Engineer: The target is a MutT/nudix family protein from Caulobacter: MTEEAQRPRVGCGAAILDAQGRLLLVKRVKAPEADHWGVPGGKLDWGEAARTCAEREIHEELGVRITAGRVLAVTDMVADDYHWVAITYAVESFEGEPLIQEAHALHEWGWFALDALPSPLTAATRDAVAALGAMLPLP

The starting nanobody, numbered sequentially, is: QLQLVESGGGLVQAGGSMRLSCAASGTIGNYVMGWHRQAPGKQRELVAKIFSSLTDYDDSVKGRFTISRDNTKNTVYLQMNSLKVEDTAVYYCAAASIARPEREYWGQGTQVTVSS

Modelled complex:
Amino acid sequence: MTEEAQRPRVGCGAAILDAQGRLLLVKRVKAPEADHWGVPGGKLDWGEAARTCAEREIHEELGVRITAGRVLAVTDMVADDYHWVAITYAVESFEGEPLIQEAHALHEWGWFALDALPSPLTAATRDAVAALGAMLPLP
Amino acid sequence: QLQLVESGGGLVQAGGSMRLSCAASGTIGNYVMGWHRQAPGKQRELVAKIFSSLTDYDDSVKGRFTISRDNTKNTVYLQMNSLKVEDTAVYYCAAASIARPEREYWGQGTQVTVSS
């Protein structure tokens, strides 16, 4: 009996901040981390750049067009039954108001102050928030 | 692009208070905003920074200085209480984009002089 090959999957998302510095979070429907609050994003397609993936997935999910900047965090999500690498981008700007476009993927969304985040958070979102707090670019 | 203008500096006696203001020419939500200071003959040092609801302070000013912002005016403040002679410096407002941190913006500075 041949063991089935297992391969990591790549997720791409972004930390979108409004004019007040609140973070856009969505409540996930799909595993892994169903019912967790997380930065919007989705699965990388074959032949697609990770930055393009984050921009595409967020537009598909929420109708929001982002301009992604630098990589904010790379998160390993390893368990017995899944292996994901999540790339989270910082965002230069965005256009549009969030509206759930994919109800099968998202329960709800909200803007949250960084000192009043909802619970539970996805692993990628915990890492992104930590990066925002710890790696501020001022000299 | 982003322009920063400091105001509020001047002469104050030790133990006194002063508030500095930094008006930005545009929206500051995606920027880490901060105050630095440079005393004569010394290197410029970070005093305080703010991003969203997160703040951080140099140990020498904790409990005496408070950084805050008003998003409707695109303005950042530094409230300085219990001032000491060693707080004498030129205070600079600075901004760095969280998404493009190589883009730093600086004001021209405002002098704070604390006399004994």

Analyst: All structures and binding effects here are computed, and would need experiments to confirm them.

Engineer: Binder I98 in CDR3 rests against target L132, and its backbone hydrogen-bonds to target R70. What does I98W do?

Analyst: Computed binding is essentially unchanged, so the start remains the reference. Tryptophan keeps those contacts and also reaches target L17, L72 and A90, while binder R100 gains a hydrogen bond to the backbone of target A68. There seems to be room for a larger ring, but the added contacts bring no clear benefit.

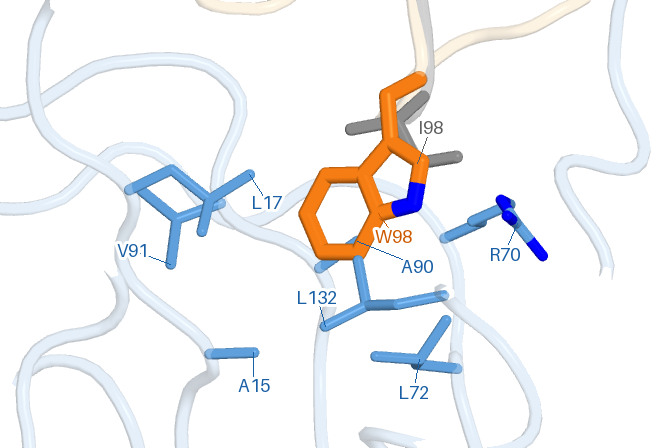
I98W near target L17, R70, L72, A90 and L132, with the old side chain gray, the new one orange and target residues blue. Dashes in these pictures mark polar contacts in a single prediction; the description keeps to bonds found in a majority of the models.

Engineer: What about D56N? That CDR2 aspartate has no steady contact with the target.

Analyst: Computed binding goes up sharply, and this variant becomes the reference. Asparagine lies against target M135. It is about the size of aspartate but neutral, so it probably costs less to place beside a hydrophobic side chain.

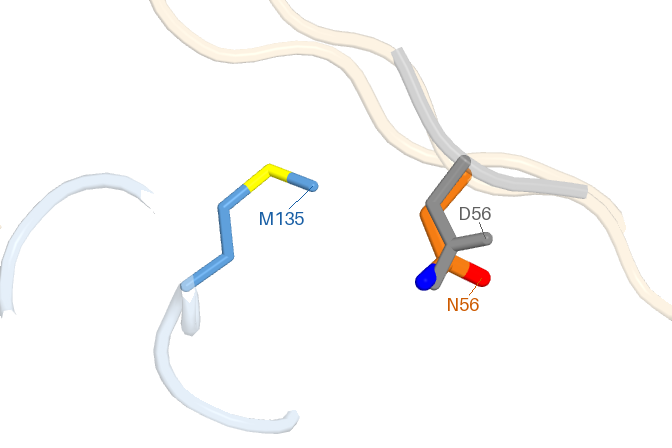
D56N beside target M135.

Engineer: With N56 in place, how does S52G fare? Binder S52 hydrogen-bonds to the backbone of target G21 and touches G21 and L114.

Analyst: It is a poorer predicted binder. Glycine only grazes target Q20 and G21, and binder F51 loses contact with target M135. Removing the hydroxyl and making the loop more flexible may loosen CDR2 in this background.

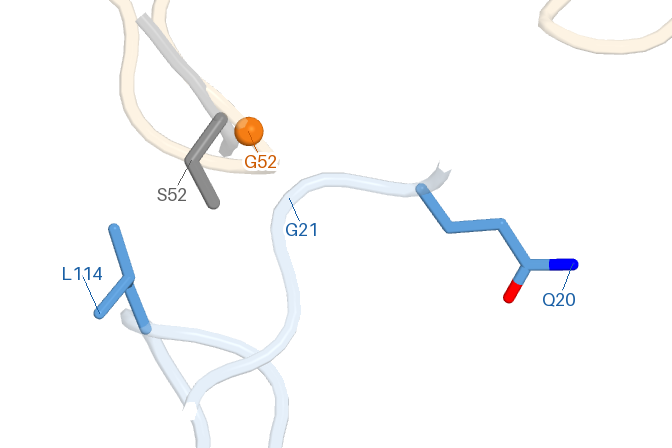
S52G with target Q20, G21 and L114.

Engineer: Suppose S52G comes with G29S. Binder G29, in CDR1, only brushes target L17, D18, A19 and G21.

Analyst: Computed binding falls far below the reference. S29 meets target A19, G52 hardly reaches target G21, and binder N56 leaves target M135. Binder N71 and A96 gain contacts with target A19 and P137, respectively. Since S52G alone costs less, G29S seems to add harm here, perhaps by restricting the shape of CDR1.

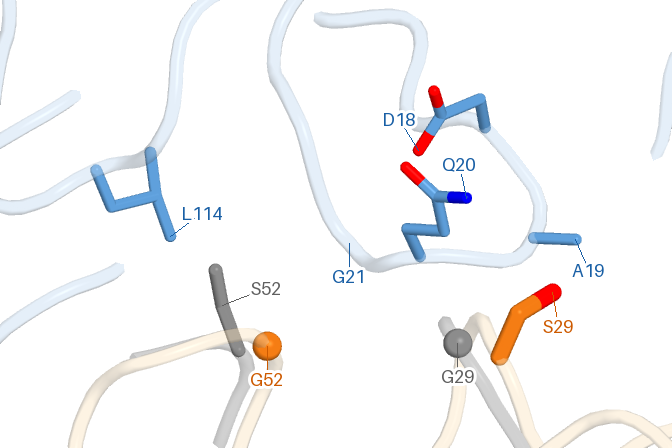
G29S and S52G with target A19, Q20, G21 and L114.

Engineer: Binder S53 sits against target D115, hydrogen-bonding to its backbone and side chain. What happens with S53R?

Analyst: This is a much poorer predicted binder, with no reliable bound arrangement. Arginine might seem a natural partner for aspartate, but it is probably too long to reproduce serine's close hydrogen bonds.

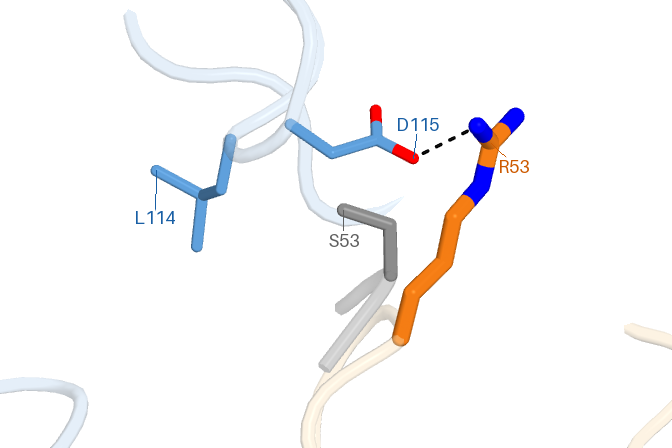
S53R with target L114 and D115.

Engineer: And S53R together with T55Y? Binder T55 has only a glancing contact with target M135.

Analyst: Computed binding again drops steeply, and the nanobody's placement is uncertain. Tyrosine does not rescue the arginine mutation, and its own effect cannot be separated out.

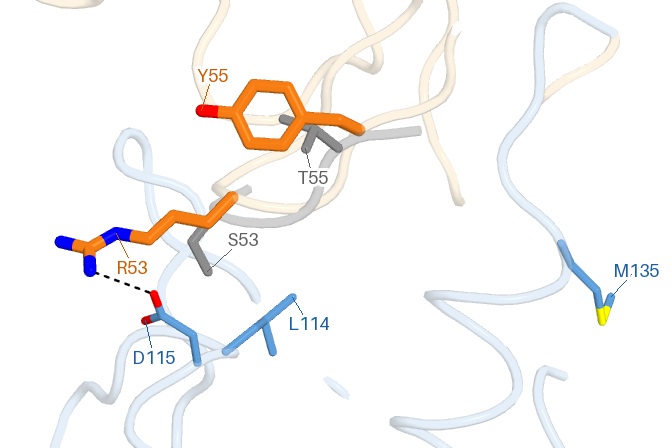
S53R and T55Y with target L114, D115 and M135.

Engineer: Binder V32 in CDR1 leans on target L138. How does V32W compare?

Analyst: It lowers computed binding greatly. Tryptophan hydrogen-bonds to the backbone of target L132 and contacts G133 and M135, but binder K49, F51 and N56 all lose their contact with M135. The large ring probably takes space that CDR2 otherwise uses.

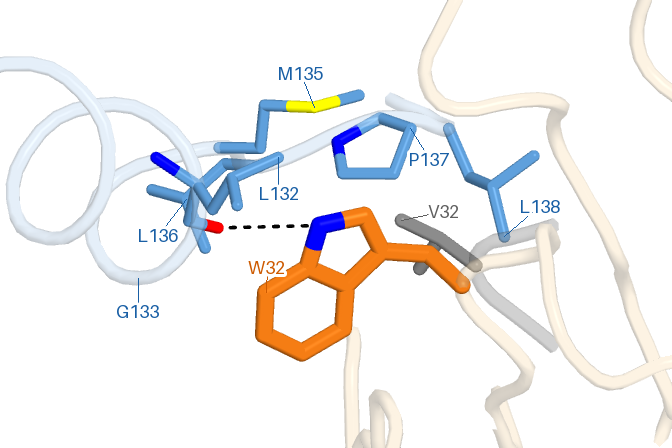
V32W among target L132, G133, M135 and L138.

Engineer: What about S53G with R103Y? Binder S53 bonds to target D115, and R103 in CDR3 forms a salt bridge with target E92.

Analyst: The pair makes a far poorer predicted binder. No dependable pose emerges, so the new contacts are unknown. Losing the hydroxyl, the positive charge or both could be responsible.

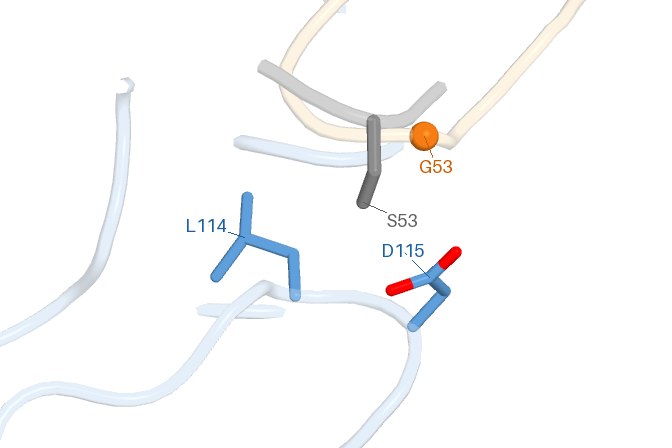
S53G with target L114 and D115.

Engineer: In CDR1, G29 skims the target around A19, and N30 hydrogen-bonds to the backbone of target V91 and E92. What do G29S and N30F do together?

Analyst: Computed binding goes down. S29 touches target A19, while F30 only grazes target L17, D18 and E92. Binder N56 loses target M135, and binder N71 loses target Q20. Phenylalanine cannot replace the amide's hydrogen bonds, which may matter, though G29S could share the blame.

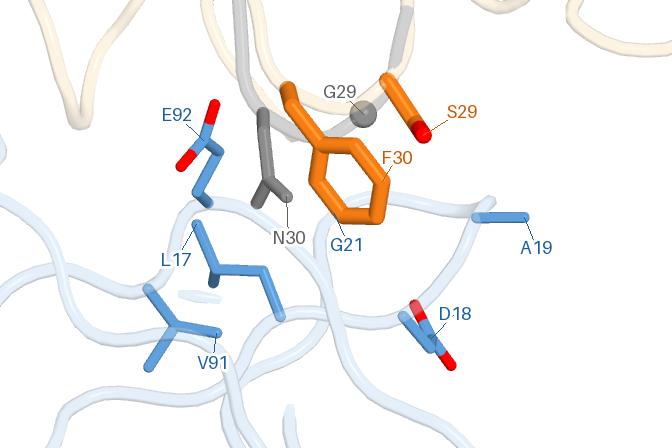
N30F and G29S with target L17, D18, A19, V91 and E92.

Engineer: Binder F51 in CDR2 nestles among target L17, L114, L132 and M135. How does F51Y turn out?

Analyst: Computed binding goes down a long way. Tyrosine keeps only L17 and L114 from that group. Binder R103 loses its salt bridge, and binder N71 trades contact with target Q20 for a hydrogen bond to the A19 backbone. The added hydroxyl is probably costly to bury in this hydrophobic patch.

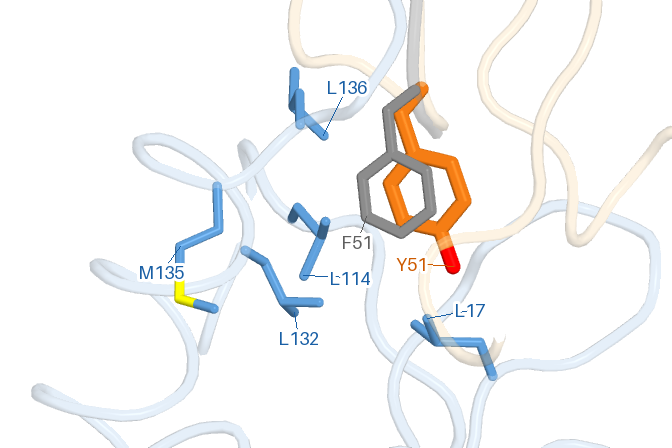
F51Y among target L17, L114, L132 and M135.

Engineer: And replacing the same phenylalanine with isoleucine, F51I?

Analyst: That is a better predicted binder, so the reference now carries D56N and F51I. Isoleucine contacts target L132 and L136. Binder L46, K49 and L54 gain contacts with target L138, L136 and D115, respectively, while binder K49 and N56 leave M135 and binder A96 leaves L138. A smaller side chain that stays nonpolar may let CDR2 settle more comfortably.

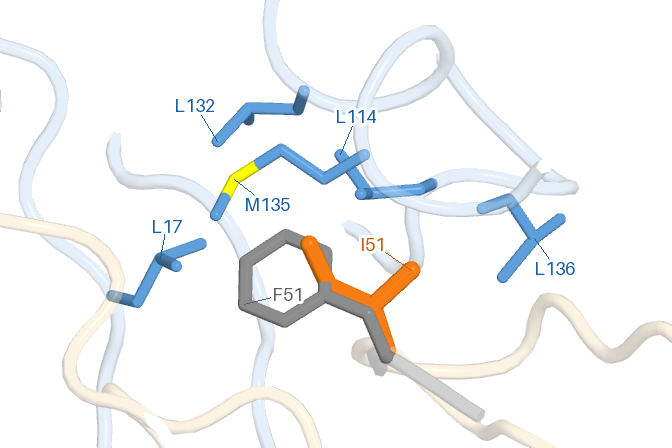
F51I among target L17, L114, L132, M135 and L136.

Engineer: On that reference, what about G29S with S53D? Binder G29 still just skims the A19 region of the target, and S53 hydrogen-bonds to target D115.

Analyst: Computed binding decreases. S29 meets target A19, while D53 touches target A113 and D115 and hydrogen-bonds to the L114 backbone. This puts a negative charge beside D115, so repulsion is a plausible cause, although the two mutations are not separated.

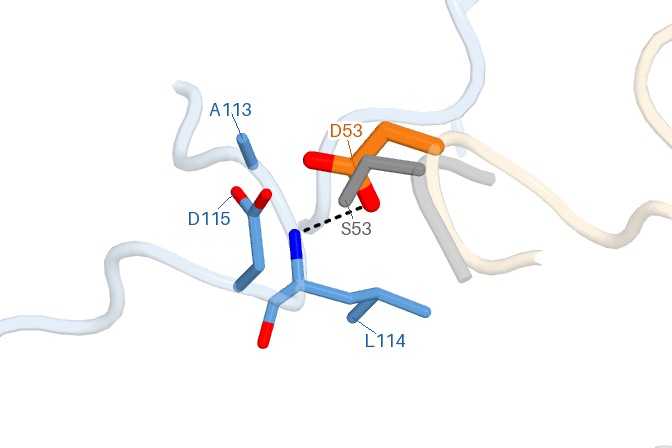
S53D with target A113, L114 and D115.

Engineer: Binder N30 bonds to the backbone of target E92, and binder R100 forms a salt bridge with its side chain. What comes of N30L plus R100K?

Analyst: The result is a poorer predicted binder. Lysine preserves the salt bridge, but L30 contacts target L17 instead of E92, and binder R103 loses its own bridge to E92. A thinner polar network around that glutamate may explain the decline, with either mutation contributing.

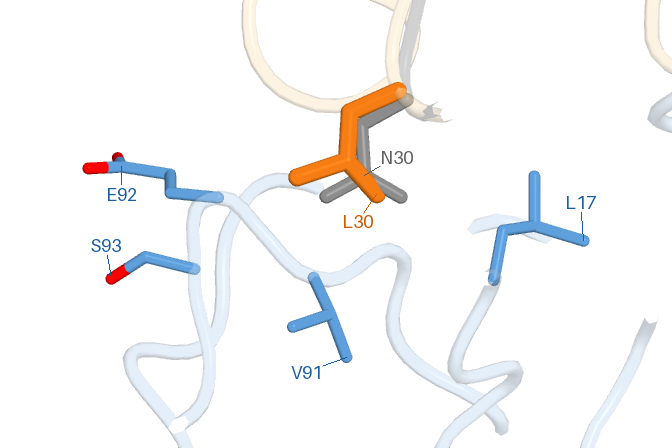
N30L with target L17, V91 and E92.

Engineer: How about S52T with N56F? Binder S52 bonds to target G21 and touches L114, and binder N56 now rests on target L136.

Analyst: There is a large fall in computed binding. Threonine touches target L17, G21 and L114 without the hydrogen bond, and phenylalanine finds no steady partner. Binder L46, K49 and L54 also lose contacts, including the bond from K49 to the backbone of target P137. Extra bulk at either position may unseat CDR2.

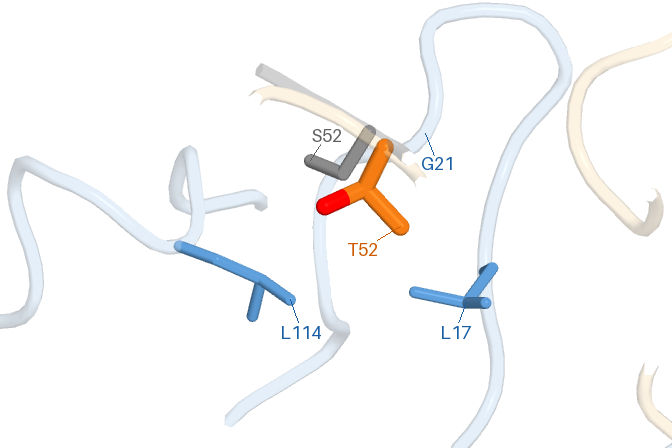
S52T with target L17, G21 and L114.

Engineer: Binder L54 lies against target L114, D115 and L136, while R100 pairs with target E92. What do L54Y and R100Q give?

Analyst: They give a much poorer predicted binder. Tyrosine bonds to the backbone of target L114 and contacts L114, V129, G133 and L136. Glutamine hydrogen-bonds to E92, but the salt bridges from binder positions 100 and 103 are gone, and binder A99 leaves target V91. Lost charge pairing is a likely factor, though the bulkier tyrosine may also hurt.

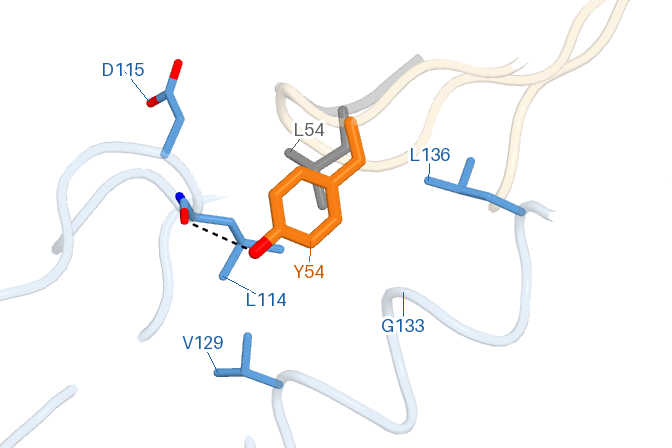
L54Y with target L114, D115, V129, G133 and L136.

Engineer: What if S52G is paired with Y57L? Binder S52 has its contacts with target G21 and L114, and Y57 scarcely reaches target L138.

Analyst: Computed binding goes up, and both mutations join the reference. G52 only grazes target Q20 and G21, and L57 remains at the fringe of L138. Binder R69 gains contact with target Q20, while binder I51 loses target L132. These contacts do not explain the gain. S52G alone is unfavorable in the F51 background, so the difference could come from Y57L, the neighboring I51, or their combination.

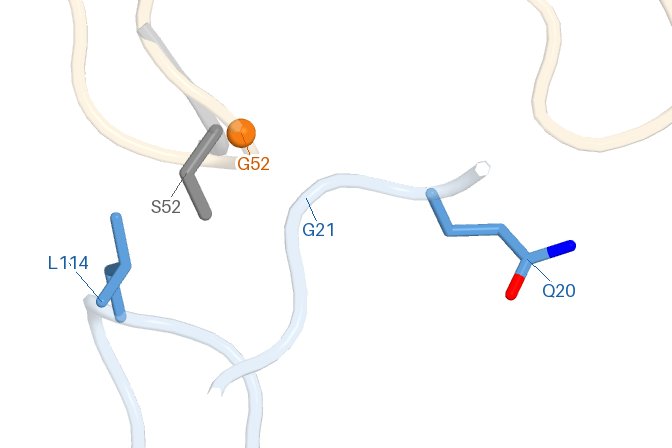
S52G beside target Q20, G21 and L114.

Engineer: Binder K49 hydrogen-bonds to the backbone of target M135 and P137 and lies along L136 and L138. What does K49F do?

Analyst: It sends computed binding sharply down. Phenylalanine touches only target P137. Binder I51 and L54 lose target L136, with I51 returning to L132, and binder L46 shifts from target L138 to P137. Lysine probably suits this spot because its amine reaches backbone carbonyls at the end of a helix while its carbon chain meets the leucines.

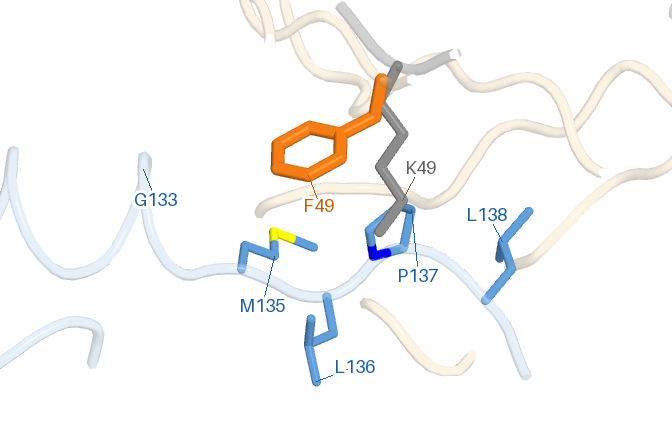
K49F with target M135, L136, P137 and L138.

Engineer: And K49M at that same lysine, together with G29M at the glycine that brushes target L17, D18, A19 and G21?

Analyst: This variant is a poorer predicted binder. M49 contacts target L136 without lysine's hydrogen bonds, and binder L54 and N56 lose their packing against L136. M29 touches target D18 and A19, while binder T27 loses A19. The missing amine would fit the K49F result, but G29M may contribute too.

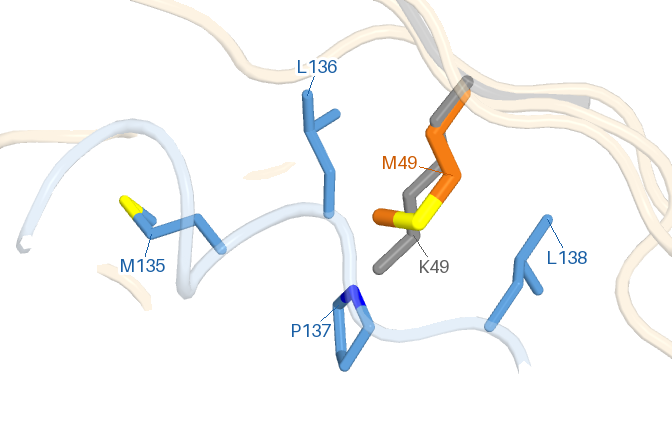
K49M with target M135, L136, P137 and L138.

Engineer: Which design ranks highest overall?

Analyst: The one carrying F51I, S52G, D56N and Y57L, a far better predicted binder than the start: QLQLVESGGGLVQAGGSMRLSCAASGTIGNYVMGWHRQAPGKQRELVAKIIGSLTNLDDSVKGRFTISRDNTKNTVYLQMNSLKVEDTAVYYCAAASIARPEREYWGQGTQVTVSS

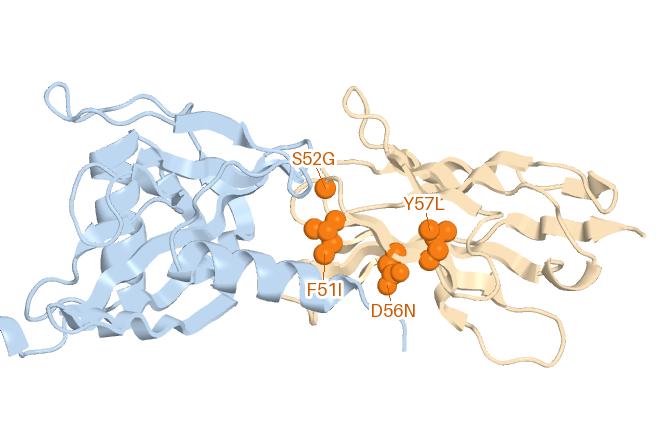
The final complex, with the target pale blue, the binder pale orange and the side chains that differ from the start as orange spheres.

Engineer: So what does this target want from a binder?

Analyst: The predictions favor a compact CDR2 against the hydrophobic surface around target L114, M135 and L136. That means a modest nonpolar side chain at binder position 51, leucine retained at 54, and a neutral amide at 56, the mutation with the largest computed gain. On either side, binder K49 supplies an amine for the backbone of target M135 and P137, and binder S53 a small hydroxyl for target D115. Glycine at 52 is favored only in the variant that also has I51 and L57.

Elsewhere, binder I98 and A99 hold target R70 through their backbones, and position 98 tolerates a larger hydrophobic residue. The predictions also favor keeping binder N30 and the positive R100 and R103 around target E92, although that evidence comes from paired mutations.

They disfavor tryptophan at binder position 32, tyrosine at 51, arginine and probably aspartate at 53, and loss of the amine at 49. No variant that replaces G29 improves computed binding. Several larger side chains make new contacts while their neighbors lose existing ones, so a mutation is best judged by what happens across the whole interface.